# Fitting a minibinder to a beta-helix repeat protein

How can a small protein cover exposed hydrophobic side chains while satisfying the charges and backbone groups between them? That is the problem posed by this site on a right-handed parallel beta-helix repeat-containing protein from Chitinophagaceae.

Target sequence: MVWGYKPVFTVDSSILKISATSPQAVQNPGKIYVKGNLIFQNDLGSGIHVIDNTVPSAAANIGFIKILGNSEISIKGNTLYANSFTDLVVVDIADWQNVKELKRIKGAFNQGAQAGGYPVYNYIPVPERGVYYECAGYNLTHVLTGWVKDSVLNNNCFYP

Starting minibinder, 75 residues: REIAFSFSDPDYEAVALYPNSPYGDSLVLVLVDKEDGEPKAISFDANGNQVFSSSDDFVVEVDDDGLVRVRKRRR

Here is the predicted structure of the unmutated complex.
């Protein structure tokens, strides 16, 4: 037994609901996309900040689009293409305060190619490199939401 | 590792190309049907191996120069 990480899963699909909320503090900033007077800034693992950039010196965080497990975004016209964990989601953002999920393609971001490794589009801060972790294979029925530090067998997966 | 890639089709538009993994060498291509907006996702690696596809409408090929092409499957 060594210190490492155990996966955390949920079957609670309500955490996957995509919605607009009040402004949130930026924690893990990622890519940005400029659309007119708005800036959409990814917050890795959590969603997308909506920033009013009408006056650049007075830019204001005015809202948040919750997309749990999100790391990649692309915007074309009024349509957002993003991941939510291993799924591709297509979201209507014409009225960003009333976003609508138009489509969801489950498993588009497949982690199975990494031999029991860290799931790519679950930007949960752990596990880090150089640790043992309890192997978490690809699973379409449970959503990997994070890792917790715990005792694991030293013959489990190792993230180099 | 670089992936040389192309896509062109009269009925589909490529709207995104994402890394499938920050630690891997595969990409996820997002296509939309120009008429009805129906999305498709296809992932592939530099050797032309298809990792995932949301439908069987497309094939992944690699030419002699190493260029990966995604094209509509002939029916």
């Amino acid at each position: 037994m060594v210190w490492g990480y155990k996966p955390v899963f949920t079957v609670d699909s309500s955490i996957l609901k995509i919605s607009a909320t009040s402004p949130q503090a930026v924690q893990n900033p990622g890519k940005i996309y400029v659309k007119g007077n708005l800036i959409f800034q990814n917050d890795l693992g959590s969603g997308i900040h909506v920033i009013d950039n009408t006056v650049p010196s007075a830019a204001a965080n005015i809202g948040f689009i919750k997309i749990l497990g999100n790391s990649e975004i692309s915007i074309k016209g009024n349509t957002l293409y993003a991941n939510s964990f291993t799924d591709l989601v297509v979201v209507d953002i014409a009225d960003w305060q009333n976003v609508k999920e138009l489509k969801r393609i489950k498993g588009a971001f497949n982690q199975g190619a990494q031999a029991g490794g860290y799931p790519v589009y679950n930007y949960i801060p752990v596990p880090e490199r150089g640790v043992y972790y309890e192997c978490a294979g690809y699973n379409l029925t449970h959503v990997l939401t994070g890792w917790v530090k715990d005792s694991v067998l030293n013959n489990n997966c190792f993230y180099p | 590792r670089e992936i040389a890639f192309s896509f062109s089709d009269p009925d589909y538009e490529a709207v995104a190309l994402y890394p499938n993994s920050p630690y891997g060498d595969s990409l996820v291509l997002v296509l939309v049907d120009k008429e009805d907006g129906e999305p498709k996702a296809i992932s592939f690696d530099a050797n032309g191996n298809q990792v995932f596809s949301s439908s069987d409408d497309f094939v992944v090929e690699v030419d002699d120069d190493g260029l990966v092409r995604v094209r509509k499957r002939r029916r």

All structures and binding effects described here are computed, not measured. In what follows, residues numbered below 60 are the binder's, and higher numbers are the target's.

At the start, binder Glu13 and Glu38 form salt bridges with target Lys76 and Lys103, respectively. Binder Val28 rests against target Phe109 and Val30 against Leu88, while Pro39, Ala41 and Phe52 gather around Ile105. Each design is made from the running best and compared with it.

## Design 1

Q: Binder Ala14 grazes target Lys76, and Asp25 has no steady partner. Is the binder improved by p.Ala14Val and p.Asp25Pro?

A: It appears so in the prediction, and both mutations carry forward. The pose shifts, the Val14 backbone hydrogen-bonds to Lys76, and Pro25 lies against Phe109, Asn110 and Gln111. Binder Ser43 gains a hydrogen bond to the Ala108 backbone. Proline may stiffen its loop and suit the aromatic surface better than a carboxylate, but neither mutation is tested alone.

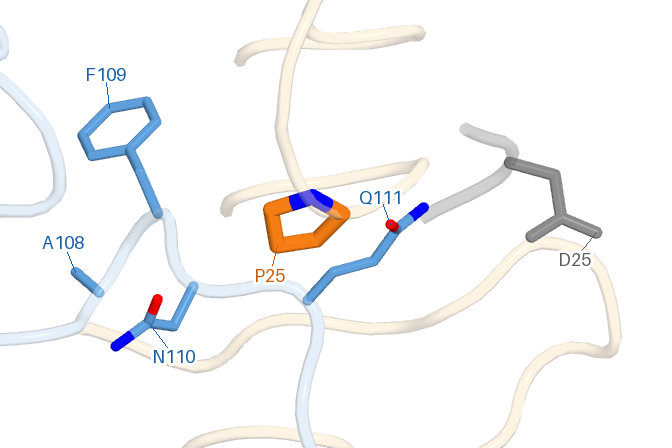
Mutation p.Asp25Pro near target Phe109, Asn110 and Gln111, with the old binder overlaid on the new pose (old side chain gray, new orange, target blue). These views use one predicted model apiece and draw its polar contacts as dashes; only those that persist from model to model count as bonds in the text.

## Design 2

Q: Binder loop residue Tyr23 touches target Asn122 and Tyr123, while Phe52, on strand 4, covers Ile105, Gly107 and Ala108. After p.Tyr23Glu and p.Phe52Met, how well does the binder bind?

A: Less well than before, by prediction. Glu23 keeps only Asn122, and Met52 loses Ile105. Removing two rings probably thins the packing, though their shares cannot be separated.

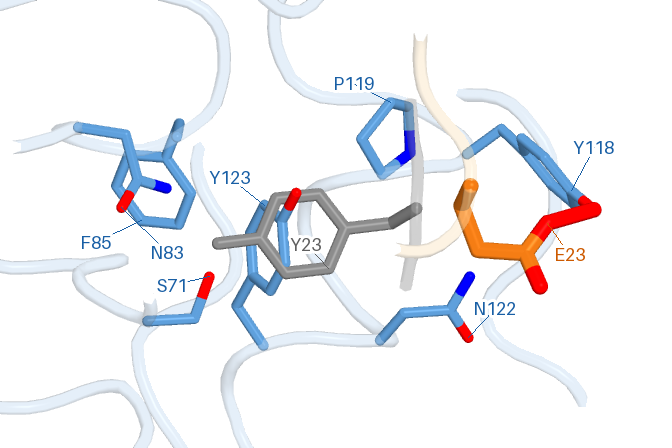
Mutation p.Tyr23Glu near target Tyr118, Asn122 and Tyr123.

## Design 3

Q: Binder Val30, on strand 2, contacts target Tyr81 and Leu88; Ala41, on strand 3, contacts Ile105. What is the binding consequence of p.Val30Met with p.Ala41Tyr?

A: Reduced predicted binding. Met30 keeps both partners, but Tyr41 meets Ala108 instead of Ile105, and the pose shifts. The larger side chains may crowd a closely fitting surface.

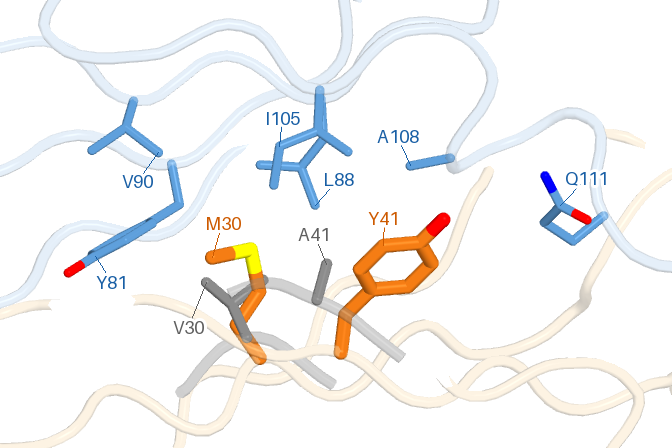
Mutations p.Val30Met and p.Ala41Tyr among target Tyr81, Leu88, Ile105 and Ala108.

## Design 4

Q: Binder Glu13, on strand 1, pairs with target Lys76, and Tyr23 touches Asn122 and Tyr123. What happens to affinity when p.Glu13Ile and p.Tyr23Lys are introduced?

A: Predicted affinity falls sharply. The binder cannot be placed reliably, so its new contacts are unknown. Losing the salt bridge plausibly contributes, although the added lysine could also matter.

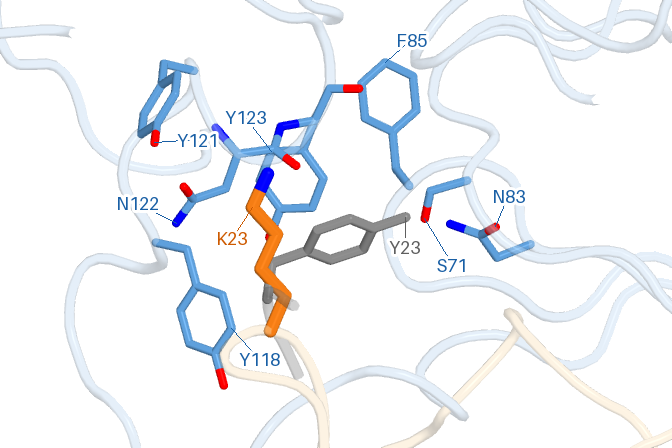
Mutation p.Tyr23Lys, overlaid on the earlier pose, near target Tyr118, Asn122 and Tyr123.

## Design 5

Q: Binder Val15, on strand 1, touches target Lys76 and Tyr81, and its backbone hydrogen-bonds to Ser74. Is the binder improved by p.Val15Phe?

A: It appears not; predicted binding hardly changes, and valine stays. The binder adopts a different pose in which Phe15 has no steady contact. A similar outcome can therefore conceal a different interface.

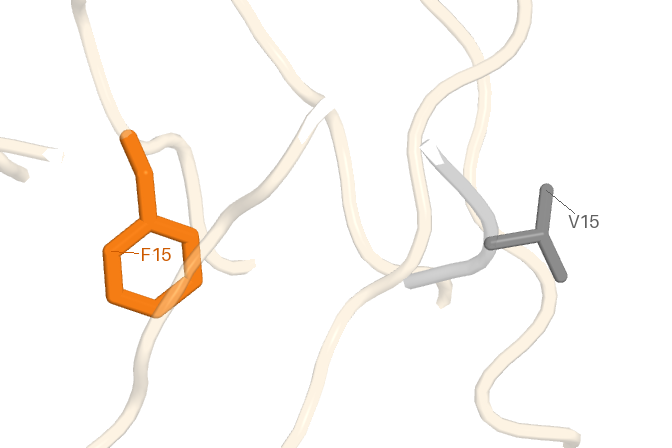
Mutation p.Val15Phe, with the old binder overlaid on the new pose and no target residue close enough to draw.

## Design 6

Q: Binder Phe52 covers target Ile105, Gly107 and Ala108. After p.Phe52Tyr, how well does the binder bind?

A: It is expected to bind less well. Tyr52 keeps those contacts and adds a hydrogen bond to the Lys106 backbone, but binder Ser43 loses its bond to Ala108. The new bond may not repay that loss and the cost of stripping water from a hydroxyl.

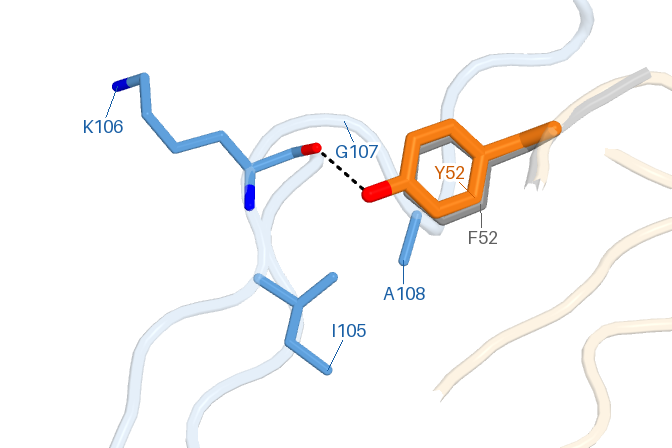
Mutation p.Phe52Tyr beside target Ile105 through Ala108, in the new pose.

## Design 7

Q: Binder Ser43, on strand 3, hydrogen-bonds to the backbone of target Ala108. What does p.Ser43Asn mean for binding?

A: Essentially unaltered predicted binding, so serine stays. Asn43 reaches the backbones of both Ala108 and Asn110, but binder Pro25 loses Phe109 and Asn110. These and other gains and losses seem to cancel.

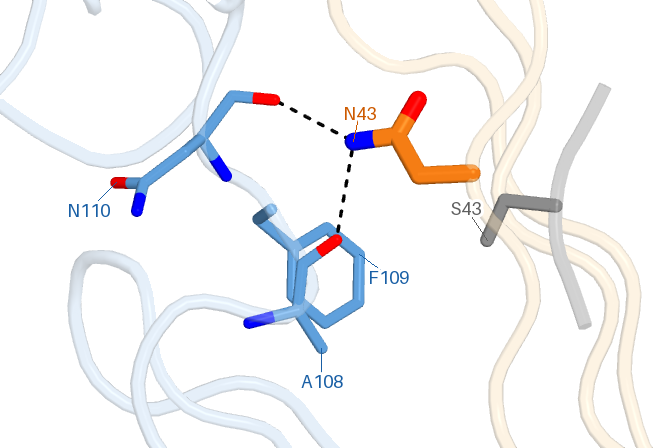
Mutation p.Ser43Asn beside target Ala108, Phe109 and Asn110.

## Design 8

Q: Binder Glu13 forms a salt bridge with target Lys76. What happens to affinity with p.Glu13Tyr?

A: Computed affinity falls. The pose changes, and Tyr13 finds no lasting partner. Together with design 4, this suggests that the charge pair helps position strand 1.

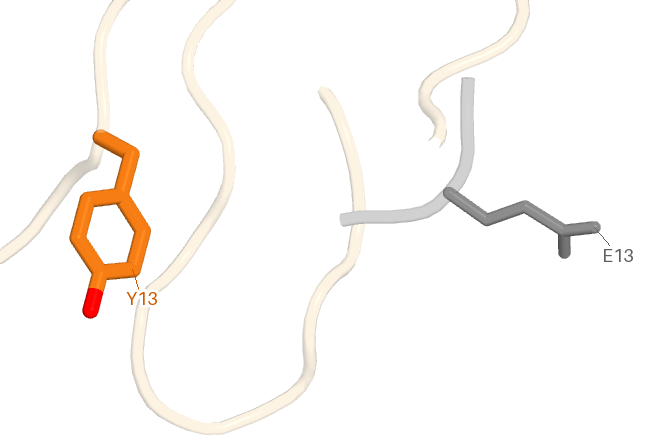
Mutation p.Glu13Tyr in the new pose, with no target residue close enough to draw.

## Design 9

Q: Binder loop residue Pro22 grazes target Glu72, and Tyr23 touches Asn122 and Tyr123. Is the binder improved by p.Pro22Asn and p.Tyr23Gln?

A: It appears not; the prediction is about the same, and neither is kept. Asn22 only brushes Asn122 and Tyr123, and Gln23 skims Gln111, Tyr121 and Asn122. This stretch of loop probably contributes little.

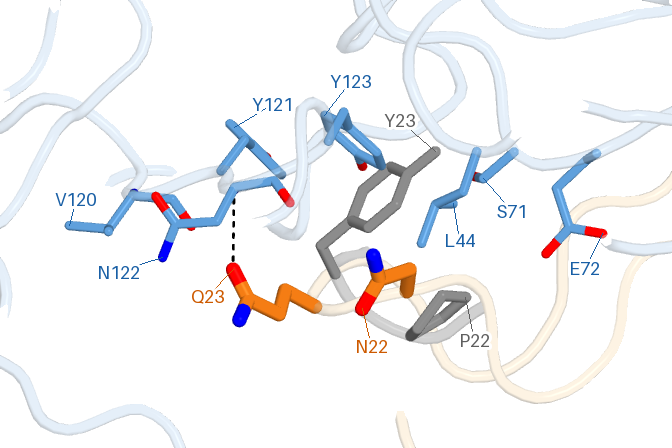
Mutations p.Pro22Asn and p.Tyr23Gln near target Glu72, Tyr121, Asn122 and Tyr123.

## Design 10

Q: Binder Val15 contacts target Ser74, Lys76 and Tyr81. Loop residue Tyr18 touches Glu72, Ser74 and Phe109 and hydrogen-bonds to the Tyr81 backbone. After p.Val15Tyr and p.Tyr18Arg, how well does the binder bind?

A: Less well, according to the model. In a different pose, Tyr15 has no steady contact and Arg18 bonds to the Ala108 backbone. As in design 5, a ring at position 15 accompanies repositioning, but the loss cannot be assigned to either mutation.

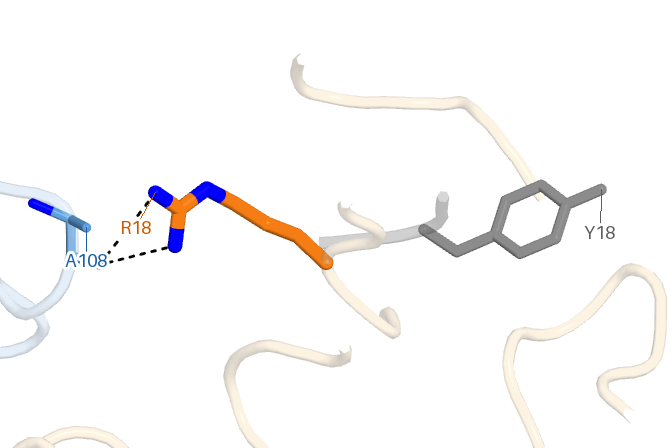
Mutation p.Tyr18Arg beside target Ala108, in the new pose.

## Design 11

Q: Binder Tyr23 meets target Asn122 and Tyr123, and Phe52 covers Ile105, Gly107 and Ala108. What is the binding consequence of p.Tyr23Leu with p.Phe52Ser?

A: Greatly reduced predicted binding, with no trustworthy placement of the binder. A likely cause is that small, polar serine cannot replace the ring over Ile105.

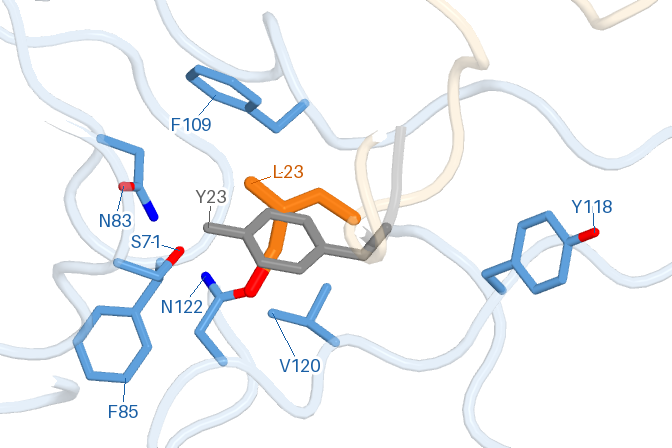
Mutation p.Tyr23Leu near target Tyr118, Val120 and Asn122.

## Design 12

Q: Binder Tyr23 lies against target Asn122 and Tyr123. What happens to affinity when p.Tyr23Thr is introduced alone?

A: Predicted affinity holds steady, and tyrosine stays. Thr23 only skims Gln111, Tyr118 and Asn122, so the ring's packing seems dispensable.

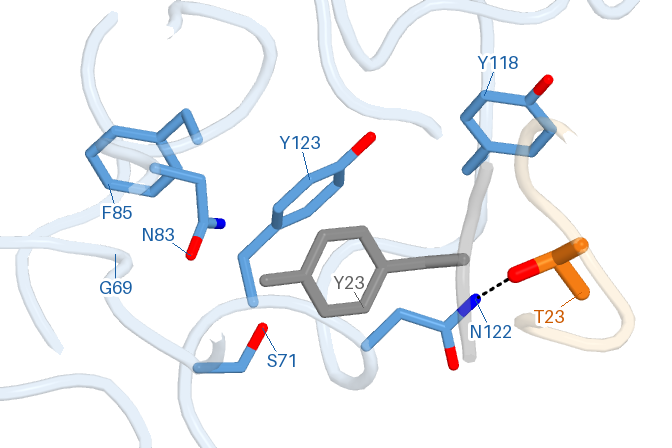
Mutation p.Tyr23Thr near target Tyr118, Asn122 and Tyr123.

## Design 13

Q: Binder Val51, on strand 4, rests against target Gln111. Is the binder improved by p.Val51Ile?

A: It appears not; modelled binding is similar, and valine stays. Ile51 merely brushes Asn110 and Gln111, suggesting that its extra carbon finds little to cover.

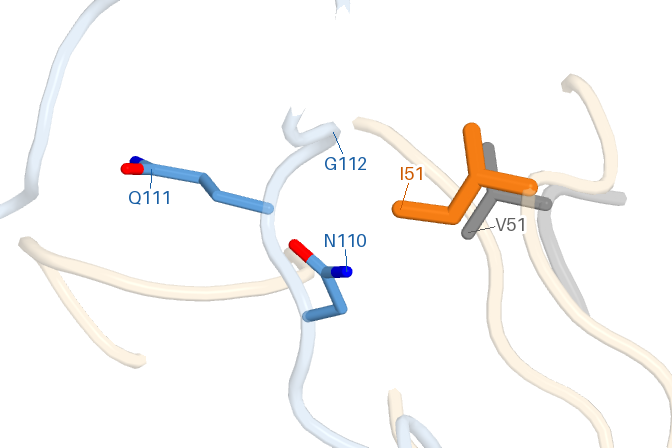
Mutation p.Val51Ile beside target Asn110, Gln111 and Gly112.

## Design 14

Q: Binder Tyr23 touches target Asn122 and Tyr123, and Pro25 touches Phe109, Asn110 and Gln111. After p.Tyr23Leu and p.Pro25Met, how well does the binder bind?

A: About as well as before, by prediction, and neither is kept. Leu23 grazes Val120 and Met25 grazes Gln111; the contacts do not explain why the lost packing costs so little. Tolerance of Leu23 here points toward Ser52 as the main problem in design 11.

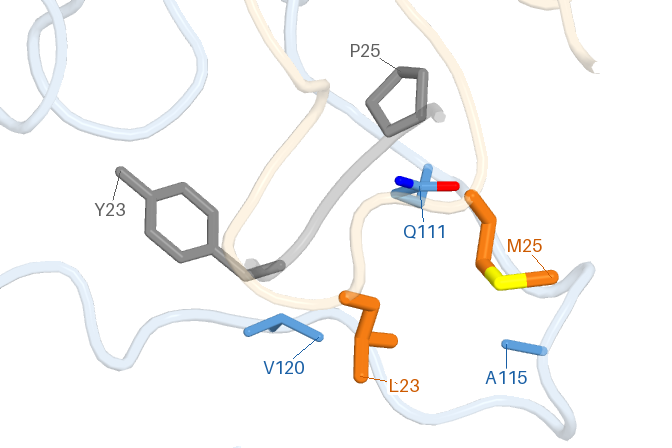
Mutations p.Tyr23Leu and p.Pro25Met near target Gln111, Ala115 and Val120, in the new pose.

## Design 15

Q: Binder loop residue Ser21 lightly touches target Glu72 and Phe109. What does p.Ser21Thr mean for binding?

A: Enhanced predicted binding, making this the running best. Thr21 settles against Phe109, although binder Val15 loses its backbone bond to Ser74. The added methyl probably supplies nonpolar contact with the ring while preserving a hydroxyl.

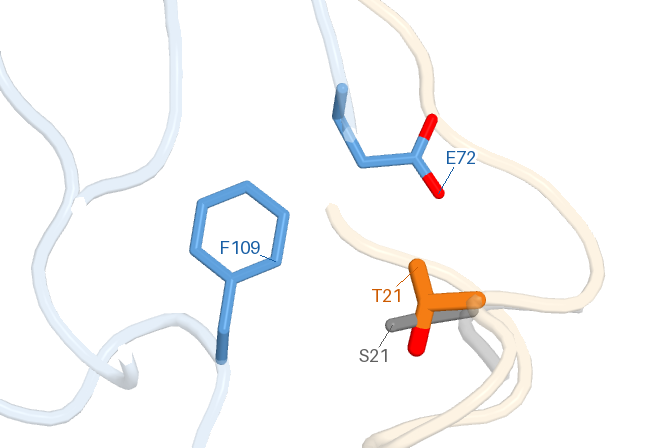
Mutation p.Ser21Thr beside target Glu72 and Phe109.

## Design 16

Q: Binder Lys40, on strand 3, grazes target Ile105. What happens to affinity with p.Lys40Ser?

A: Predicted affinity falls. Ser40 also grazes Ile105, so local contacts do not explain the result. Backbone hydrogen bonds from binder Val14 to Lys76 and from Pro39 to Lys103 disappear, suggesting an indirect effect on how the strands sit.

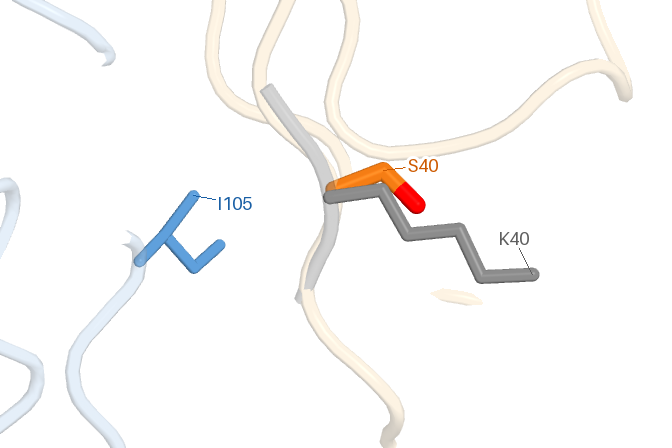
Mutation p.Lys40Ser beside target Ile105.

## Design 17

Q: Binder Val28, on strand 2, rests against target Phe109. Is the binder improved by p.Val28Thr?

A: It appears not; predicted binding worsens greatly. Thr28 still touches Phe109, but binder Thr21 loses that ring and Tyr23 loses Tyr123. Threonine has nearly valine's shape, so the likely penalty is placing a hydroxyl where a methyl meets a hydrophobic surface.

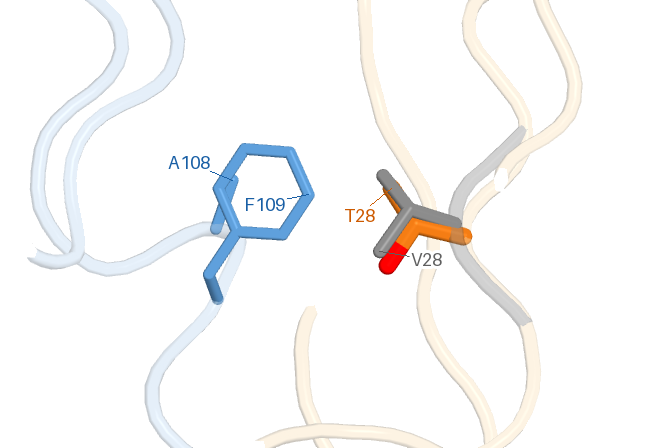
Mutation p.Val28Thr beside target Ala108 and Phe109.

## Design 18

Q: Binder Tyr18 contacts target Glu72, Ile73, Ser74 and Phe109 and hydrogen-bonds to the Tyr81 backbone. After p.Tyr18Arg alone, how well does the binder bind?

A: Better than before in the prediction, and the mutation is kept. Arg18 hydrogen-bonds to Glu72 through its own backbone, with no salt bridge seen. Binder Leu17 takes over contact with Glu72, Ile73 and Ser74, while Thr21 leaves Phe109. This repacking may explain the gain. The same mutation accompanies a loss in design 10, which has Tyr15 and Ser21, so context appears to matter.

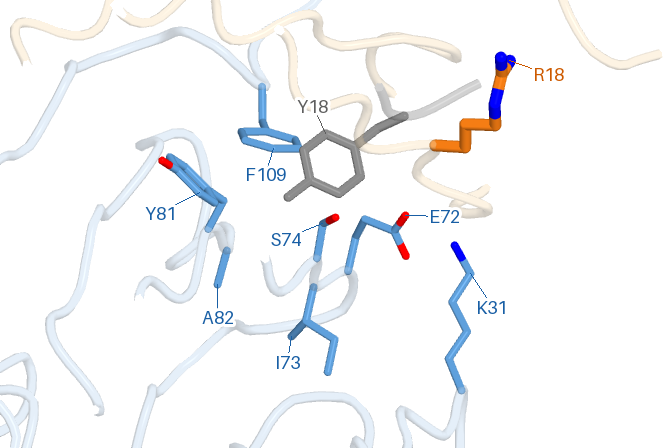
Mutation p.Tyr18Arg among target Glu72, Ile73, Ser74, Tyr81 and Phe109.

## What the target wants

The overall best is design 18, carrying p.Ala14Val, p.Tyr18Arg, p.Ser21Thr and p.Asp25Pro. It is predicted to bind far better than the start, with a confidently modelled interface.

Final sequence: REIAFSFSDPDYEVVALRPNTPYGPSLVLVLVDKEDGEPKAISFDANGNQVFSSSDDFVVEVDDDGLVRVRKRRR

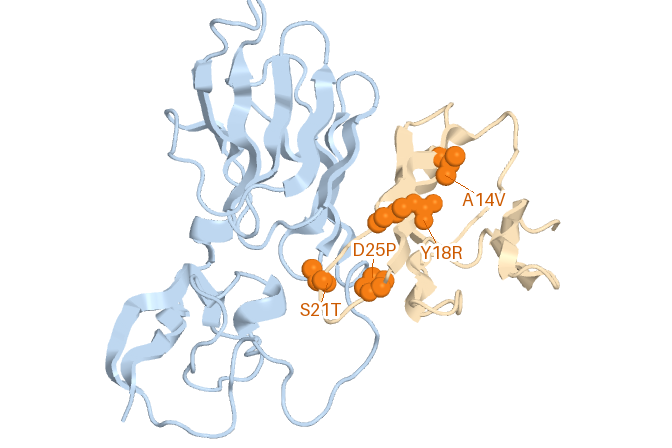
The final complex, with the target pale blue, the binder pale orange and the mutated side chains as orange spheres.

The predictions favor a closely fitted nonpolar centre: binder Val28 on target Phe109, Phe52 over Ile105 through Ala108, and compact Val30 and Ala41 against Leu88 and Ile105. Binder Val15, Leu17 and Val32 cover target Tyr81, and Pro39 meets Val90 and Ile105. Acidic side chains face the target's lysines: Glu38 pairs with Lys103, and Glu13 is favored over its tested replacements, although its salt bridge is not among the final contacts.

They also favor Val14 with Pro25, and Arg18 and Thr21 in the loop, where Thr21 ends up hydrogen-bonded to target Asn122. Position 23 accepts several uncharged side chains. The changes to avoid, on these predictions, are a hydroxyl at position 28 or 52, loss of the Phe52 ring, added bulk at 30 and 41 together, and shortening Lys40 to serine.